The target was a transferrin-binding protein B C-lobe/N-lobe beta barrel domain-containing protein from Maritimibacter.

Target sequence: MKLKLSGLLVTALALSACATSTTGVTTTTTTTTTTTSGSGSVTTTSSEVVLFDSRELPNAEARRTLAWSNVEFGAVNDTTLGGVDFVVGTQRETARGYTGVRAGTDIGVTVATGTATYTTDYTVLQLDNLTSDGTNLSGDLIRDSGQIVLTADFDTGGLTGTDKDLVVAGTIAGDNLGGAVTYRSTAGILGGNIGDKGVAGAFHGSGADTVFAGGFIGPQD

Starting minibinder: MRSGIDSLEEPGQPNYESRSGNKFFVLQVPTDSDEIVLAAVRATPAGDARLLVARIDEDNNVTWDSVPLEGLDPDELDADKFLELAEDFLAAQ

Predicted structure:
């Protein structure tokens, strides 16, 4: 069931306290409402799910990326559940990636015990082999998509799976998903939500000469 | 890598904190091999915490283990303490 598409008037998800660092992930705890922007104290009345700063990705991406180069946007979507949006790009000698679970994504209710699998579609965007000419970065764009089956153990709190170069090593707390991924042997941070309808994960990471961002979404089997 | 992915910027700073207040910390444990070892601490607002360790081999096979952490104060978790927790777990295998 799609939650009230009213989210349309909102492309502006609430911007929570966006504390960004060029060395890594914004660790902003983002709480968004259906239509609110502002601080990270925003209260929501829907099943909105936020990983980093979901208000940055859909429409705020355009404003944040105005000075970026090498910009590539991506998304994974599920007709019933929702989606995950992500972007990579460069600004001068900095490479960045943002990712977030789309507002209104509905993974259902918390699963308390047992095991389950989720058949998900994923996409990863990576800027790789980044080199500087003294002013700007350049590198190779990789866009990689596939299907990854994730196994959840709700008794121990793990979510794992592998497809090609993507490895998911997630952790579960209620309907919240955290933990890590690796993509082509570079580690990244994962966040998102998991429930009886499905799972949605948003991830990004960086290494010496690379940045990646991506997501996965799919139903519980 | 001695330090975790992003949890090393400041003590007690999670890599991700959910709207419900669950805190997630991630650390890549340095190894001399091609194996990637990732450790995670997840702590709920109610004080329930777990350490989770993933080993990812050269073929991307993942082994994942989880243990409860008693008495963890997530606000005091720094890179040295986090690495100690992960290495103690690995040594007890």
């Amino acid at each position: 069931m799609k939650l009230k598409l009213s989210g349309l008037l909102v492309t502006a998800l609430a911007l929570s306290a966006c504390a960004t660092s060029t060395t890594g992930v914004t660790t902003t705890t983002t709480t968004t409402t259906t239509t609110t922007s502002g601080s990270g104290s925003v209260t929501t009345t829907s099943s909105e799910v936020v990983l980093f700063d979901s208000r940055e990705l859909p429409n705020a991406e355009a404003r944040r990326t105005l000075a970026w180069s090498n910009v590539e946007f991506g998304a994974v979507n599920d007709t019933t559940l929702g989606g995950v949006d992500f972007v990579v790009g460069t600004q001068r000698e900095t490479a960045r990636g943002y990712t977030g679970v789309r507002a209104g994504t509905d993974i259902g209710v918390t699963v308390a015990t047992g095991t389950a699998t989720y058949t998900t579609d994923y996409t990863v965007l990576q800027l790789d082999n980044l080199t500087s000419d003294g002013t700007n970065l350049s590198g190779d764009l990789i866009r990689d998509s596939g299907q990854i089956v994730l196994t959840a153990d709700f008794d121990t709190g793990g979510l794992t799976g592998t497809d090609k170069d993507l490895v998911v090593a997630g952790t579960i707390a209620g309907d919240n998903l955290g933990g890590a991924v690796t993509y082509r042997s570079t580690a990244g941070i994962l966040g998102g939500n998991i429930g009886d309808k499905g799972v949605a994960g948003a991830f990004h990471g960086s290494g010496a000469d690379t940045v990646f961002a991506g997501g996965f979404i799919g139903p519980q089997d | 890598m001695r330090s975790g992915i992003d949890s090393l910027e400041e003590p007690g700073q999670p890599n991700y904190e959910s709207r419900s207040g669950n805190k997630f910390f991630v650390l890549q444990v340095p190894t001399d091999s091609d194996e990637i070892v990732l450790a995670a601490v997840r702590a709920t607002p109610a004080g329930d915490a777990r350490l989770l360790v993933a080993r990812i081999d050269e073929d991307n096979n993942v082994t994942w283990d989880s243990v409860p952490l008693e008495g963890l104060d997530p606000d005091e978790l720094d890179a040295d303490k986090f690495l100690e927790l992960a290495e103690d777990f690995l040594a007890a295998q």

All structures and binding outcomes described here were computed, not measured.

## Mutant 1: Pro14 and Trp64

With proline 14 to arginine and tryptophan 64 to isoleucine, predicted recognition of the target was far poorer than for the starting design, the first baseline. Binder Trp64 had lain across target Gly158, Thr160, Ala169 and Gly170, while Pro14 had no stable partner. The mutant could not be placed reliably. Branched isoleucine may have suited that shallow patch poorly, but either mutation could have been responsible.

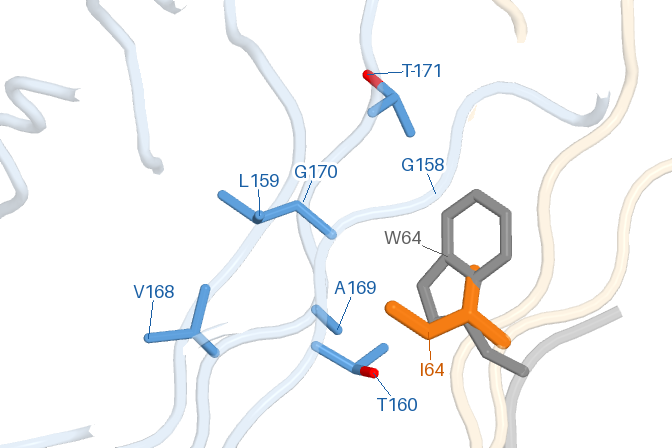
Tryptophan 64 to isoleucine, overlaid on the earlier pose, with the old side chain gray, the new one orange and target residues, including Thr160 and Ala169, blue. Here and below, any dashes link polar atoms that lie close in one sampled model; the text counts only contacts that most of the models share.

## Mutant 2: Pro14 and Arg19

For proline 14 to glutamine with arginine 19 to glutamine, predicted binding was much lower. Neither loop residue had consistently touched the target, yet no convincing complex formed. Lost contacts could not explain this, though proline may have helped shape its loop.

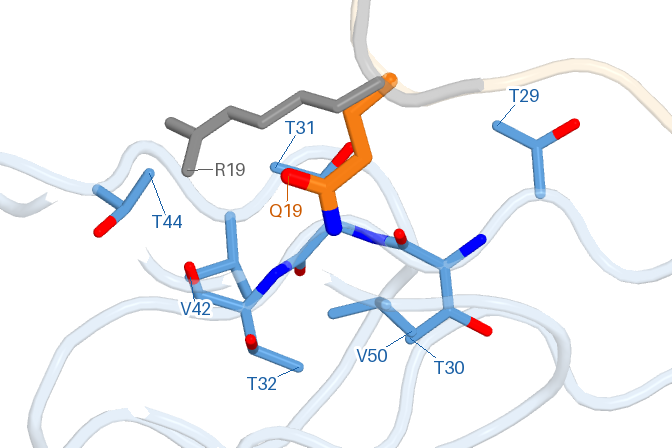
Arginine 19 to glutamine, overlaid on the earlier pose, near target Thr29 to Thr32.

## Mutant 3: Phe24 and Arg50

Given phenylalanine 24 to methionine and arginine 50 to aspartate, the mutant was expected to fall far short of the baseline in binding. Binder Phe24 had covered target Thr171, Ala173 and Asn176 to Gly178, and Arg50 had hydrogen-bonded to the backbone of target Thr156. No reliable pose remained, perhaps because the flat ring was lost, the charge reversed, or both.

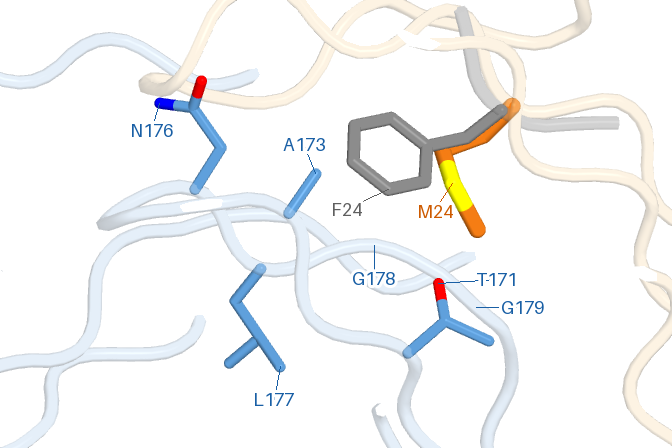
Phenylalanine 24 to methionine, overlaid on the earlier pose, beside target Ala173 and Asn176 to Gly179.

## Mutant 4: Asn15

In the asparagine 15 to tyrosine mutant, modelled recognition was far poorer. Binder Asn15 had rested against target Ile189, whereas tyrosine found no lasting contact and the binder docked differently. The large ring probably did not fit the original arrangement.

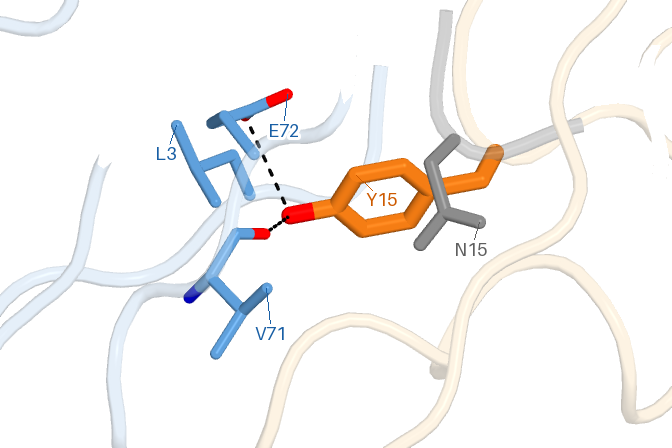
Asparagine 15 to tyrosine, with the old binder overlaid on the new pose, near target Leu3, Val71 and Glu72.

## Mutant 5: Glu17 and Arg42

For glutamate 17 to leucine with arginine 42 to serine, computed binding was much lower. Binder Arg42 had leaned on target Thr171 and hydrogen-bonded to the Ile172 backbone. Serine, plausibly too short, did neither, and the pose changed. Position 17 had no regular partner before or after, but its mutation could also have contributed.

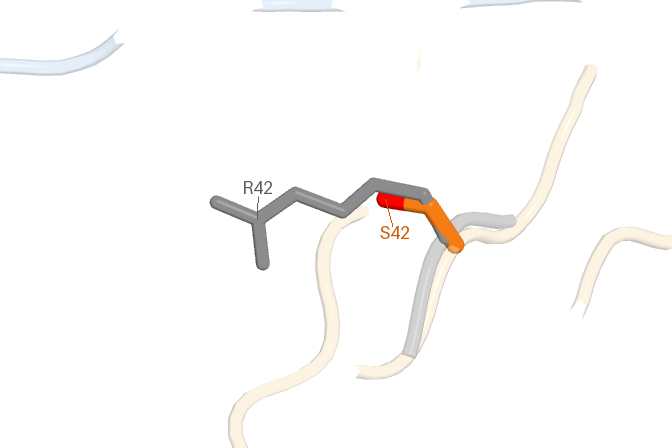
Arginine 42 to serine, with the old binder overlaid on the new pose and no target residue close enough to draw.

## Mutant 6: Arg50

Given arginine 50 to tyrosine, the mutant was expected to bind less well than the baseline. Tyrosine lost the hydrogen bond to the backbone of target Thr156. Binder Arg42 gained bonds to target Thr156, Gly157 and Thr171 without making up the difference, suggesting that this edge preferred a long, flexible, positive side chain at position 50.

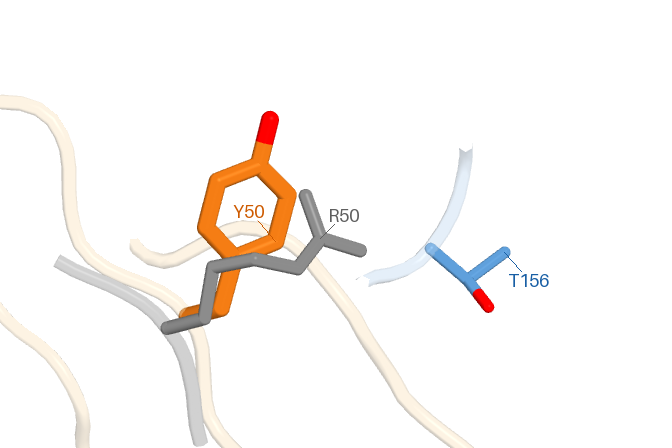
Arginine 50 to tyrosine, with target Thr156.

## Mutant 7: Asp6 and Asn15

With aspartate 6 to asparagine and asparagine 15 to histidine, predicted recognition was better, and both mutations entered the baseline. Binder His15 kept the contact with target Ile189, while position 6 shed a negative charge and still had no steady partner. In a shifted pose, binder Trp64 reached target Asp153 and hydrogen-bonded to Thr160. Neither mutation could be credited alone.

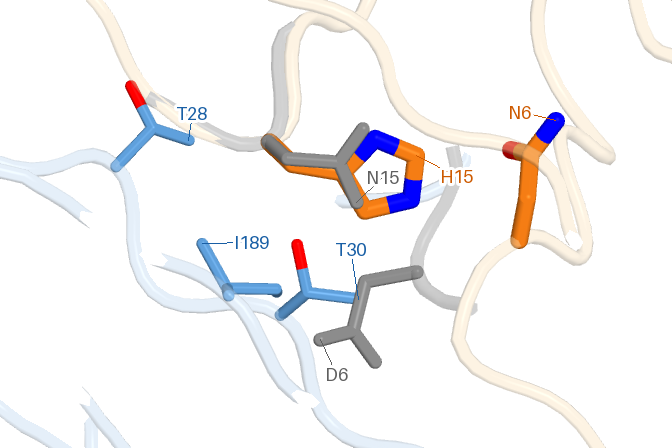
Aspartate 6 to asparagine and asparagine 15 to histidine, with the old binder overlaid on the new pose and target Thr28, Thr30 and Ile189 drawn.

## Mutant 8: Glu17 and Ser66

For glutamate 17 to alanine with serine 66 to asparagine, predicted binding dropped sharply. Binder Ala17 only grazed target Thr27, while Asn66 kept serine's bond to the target Thr156 backbone and added packing there. However, the binder shifted, breaking its Arg50 bond to Thr156 and parting its Trp64 from target Asp153. A locally reasonable mutation could thus accompany losses elsewhere.

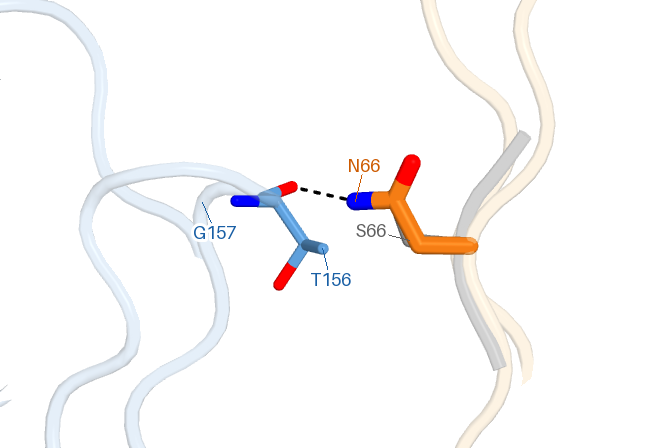
Serine 66 to asparagine, beside target Thr156 and Gly157.

## Mutant 9: Tyr16 and Ser66

Given tyrosine 16 to threonine and serine 66 to alanine, binding was expected to fall far below the baseline. Binder Tyr16 had lain against target Gly191, but threonine made no lasting contact in the new pose. Binder Ala66 touched target Thr156 but lacked serine's hydrogen-bonding hydroxyl. Glycine leaves backbone exposed for a ring to cover, so either loss may have mattered.

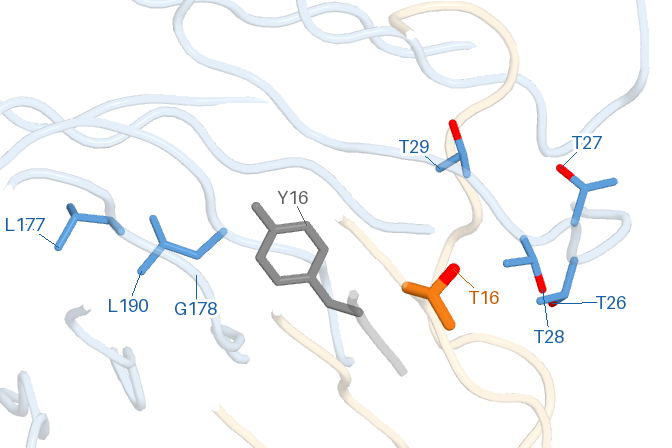
Tyrosine 16 to threonine, with target Thr26 to Thr29, Leu177 and Leu190.

## Mutant 10: Leu52 and Ala79

With leucine 52 to phenylalanine and alanine 79 to asparagine, modelled recognition improved, and this became the baseline. Binder Leu52 had touched only target Thr171; phenylalanine also reached Thr156 and Gly157. Helical position 79 stayed out of the interface. As the pose shifted, binder Arg42 gained target Ala173, Trp64 traded target Asp153 and Thr156 for Ala169, and Arg50 lost its backbone bond. The source of the gain was not isolated.

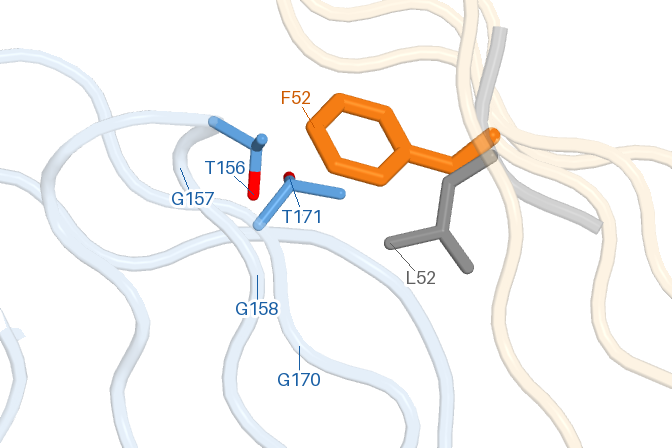
Leucine 52 to phenylalanine, with target Thr156, Gly157 and Thr171.

## Mutant 11: His15 and Glu70

For histidine 15 to asparagine with glutamate 70 to aspartate, predicted binding held steady, and the baseline was retained. Binder position 15 lost target Thr29 but kept Ile189, Phe24 picked up target Thr171, and position 70 remained uninvolved. Histidine therefore seemed dispensable in this background.

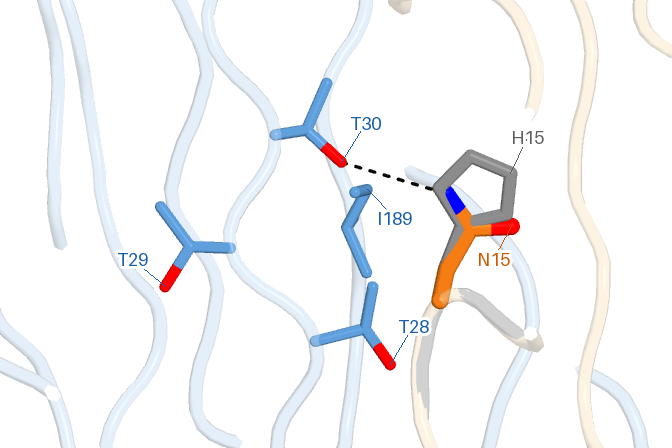
Histidine 15 to asparagine, near target Thr29 and Ile189.

## Mutant 12: Glu17 and Gln28

Given glutamate 17 to glutamine and glutamine 28 to phenylalanine, the mutant was expected to bind far less well. Binder position 17 only brushed the target either way, and position 28 lost a faint contact with target Ala187. Binder Phe24 and Arg50 even regained contacts, so the interface offered little explanation for so large a drop.

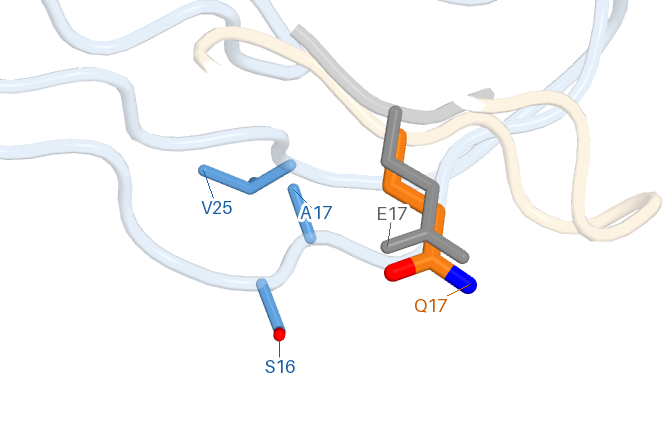
Glutamate 17 to glutamine, near target Ser16, Ala17 and Val25.

## Mutant 13: Pro14 and Phe24

With proline 14 to valine and phenylalanine 24 to tyrosine, computed recognition was far poorer. Binder Tyr24 hydrogen-bonded to target Asn176 but left Ala173. Binder Val14 met target Ile189 as His15 lost it, and Ser18 stopped packing against target Asn176 in the shifted pose. The new contacts may have displaced more useful ones.

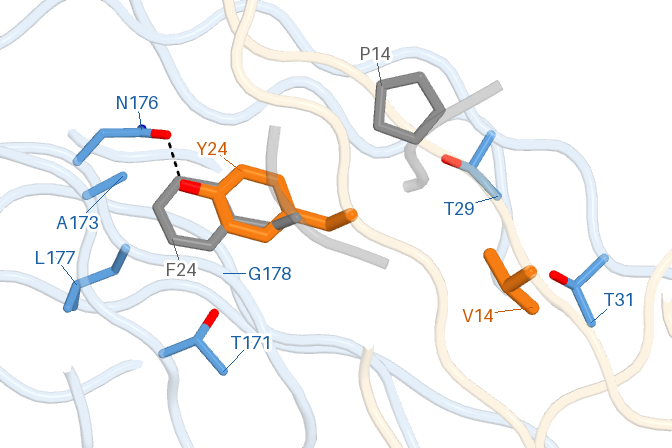
Proline 14 to valine and phenylalanine 24 to tyrosine, with target Thr29, Thr31, Ala173 and Asn176.

## Mutant 14: Trp64

For tryptophan 64 to methionine, predicted binding was higher, and the mutation joined the baseline. Methionine kept the contacts with target Thr160 and Ala169, and neighboring binder Val62 now reached Thr160 too. Here one mutation accounted for the gain. A slimmer, flexible, unbranched side chain probably let the strand settle better against this shallow surface.

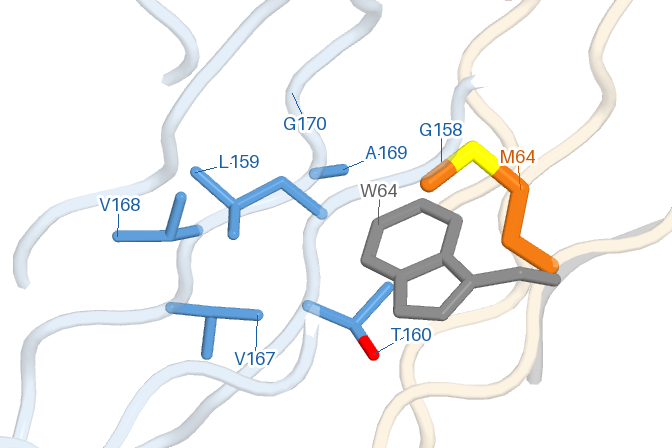
Tryptophan 64 to methionine, with target Thr160, Val167 and Ala169.

## Mutant 15: Glu17 and Arg50

Given glutamate 17 to aspartate and arginine 50 to tyrosine, binding was expected to fall far short of the baseline. The binder docked differently, with its Asp17 against target Phe52 and hydrogen-bonded to target Asn176, while position 50 lost target Thr156. Tyr50 had already been unfavorable alone, and shortening Glu17 may have added to the cost.

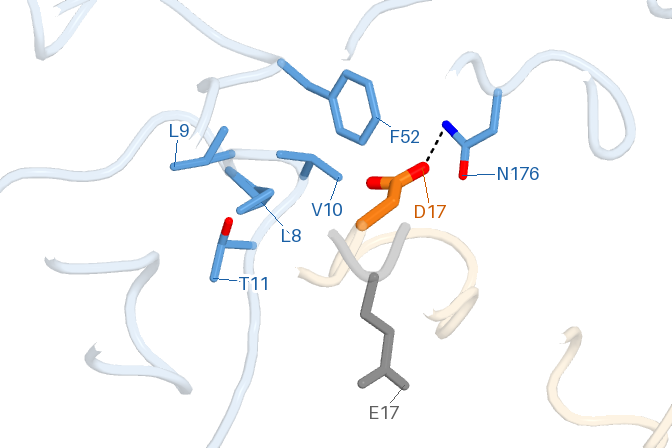
Glutamate 17 to aspartate, with target Phe52 and Asn176.

## Mutant 16: Arg19 and Phe52

With arginine 19 to glutamate and phenylalanine 52 to alanine, predicted recognition was essentially intact, and the baseline stood. Binder position 19 still had no partner, and Ala52 merely grazed target Thr171. After a shift, binder Arg42 left target Ala173, but binder Arg50 and Ser66 both hydrogen-bonded to the target Thr156 backbone, perhaps compensating for the missing ring.

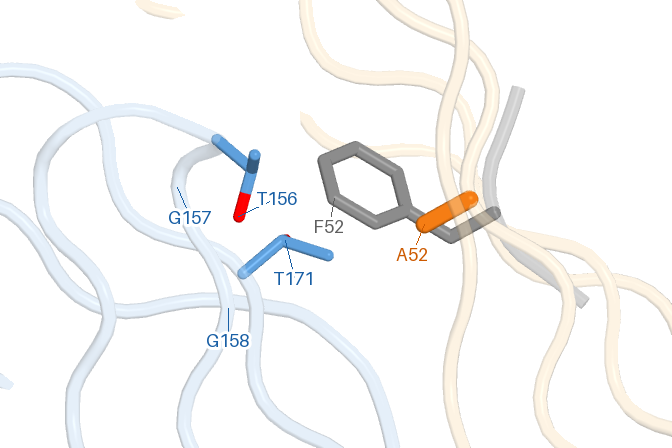
Phenylalanine 52 to alanine, with target Thr156, Gly157 and Thr171.

## Mutant 17: Gly4

For glycine 4 to asparagine, computed binding was about level, and the mutation was not carried forward. The pose shifted, and the backbone-to-backbone hydrogen bond between binder Gly4 and target Ser206 disappeared, suggesting that this loop contact was not essential.

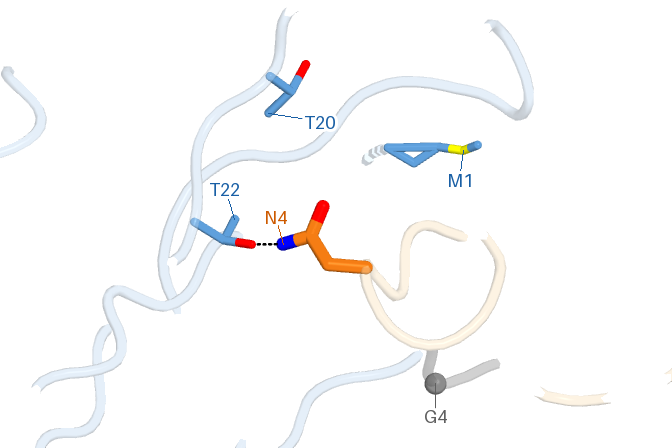
Glycine 4 to asparagine, with the old binder overlaid on the new pose, near target Met1, Thr20 and Thr22.

## The resulting design

The best design was mutant 14, predicted to bind far better than the start. It carried Asn6, His15, Phe52, Met64 and Asn79.

Final sequence: MRSGINSLEEPGQPHYESRSGNKFFVLQVPTDSDEIVLAAVRATPAGDARLFVARIDEDNNVTMDSVPLEGLDPDELDNDKFLELAEDFLAAQ

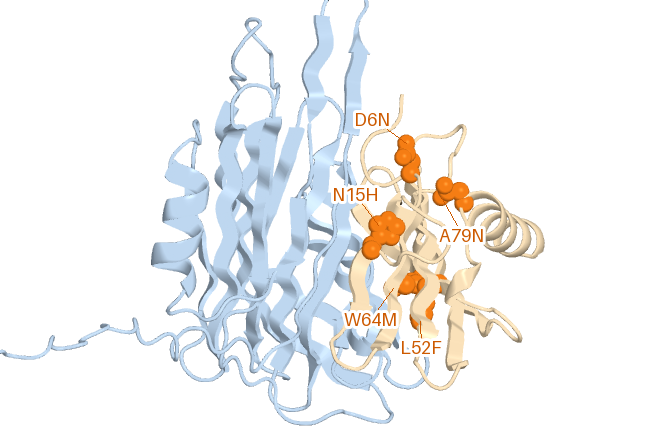
The final complex, with the target pale blue, the binder pale orange and side chains that differ from the start as orange spheres.

## What the predictions favored

The predictions favored binder strands laid across a target sheet rich in glycine, alanine and threonine, whose small side chains left a shallow surface to cover. Binder Phe24 spanned target Ala173 and Asn176 to Gly178, Tyr16 covered target Gly191, and binder Val26, Ile36, Ile56 and Val62 supplied hydrophobic packing. The clearest preference was for flexible methionine over tryptophan at binder position 64, facing target Thr160 and Ala169.

Polar binder residues completed the interface. Ser18 and Asn22 hydrogen-bonded to target Asn176, Asn60 to target Thr162 and Lys164, and Arg42 to the target Ile172 backbone, though none was tested alone. Binder position 50 favored arginine over tyrosine beside target Thr156, position 15 accepted histidine or asparagine against target Ile189, and position 52 appeared more forgiving of size.

The models argued against tyrosine at binder positions 15 and 50. Every mutant altering binder Pro14, Tyr16, Glu17, Phe24, Gln28, Arg42 or Ser66 also fared much worse, although always with a second mutation present. The predictions thus favored keeping those residues, even the ones with little direct contact, and avoiding mutations that bought a new contact at the cost of a wholly different pose.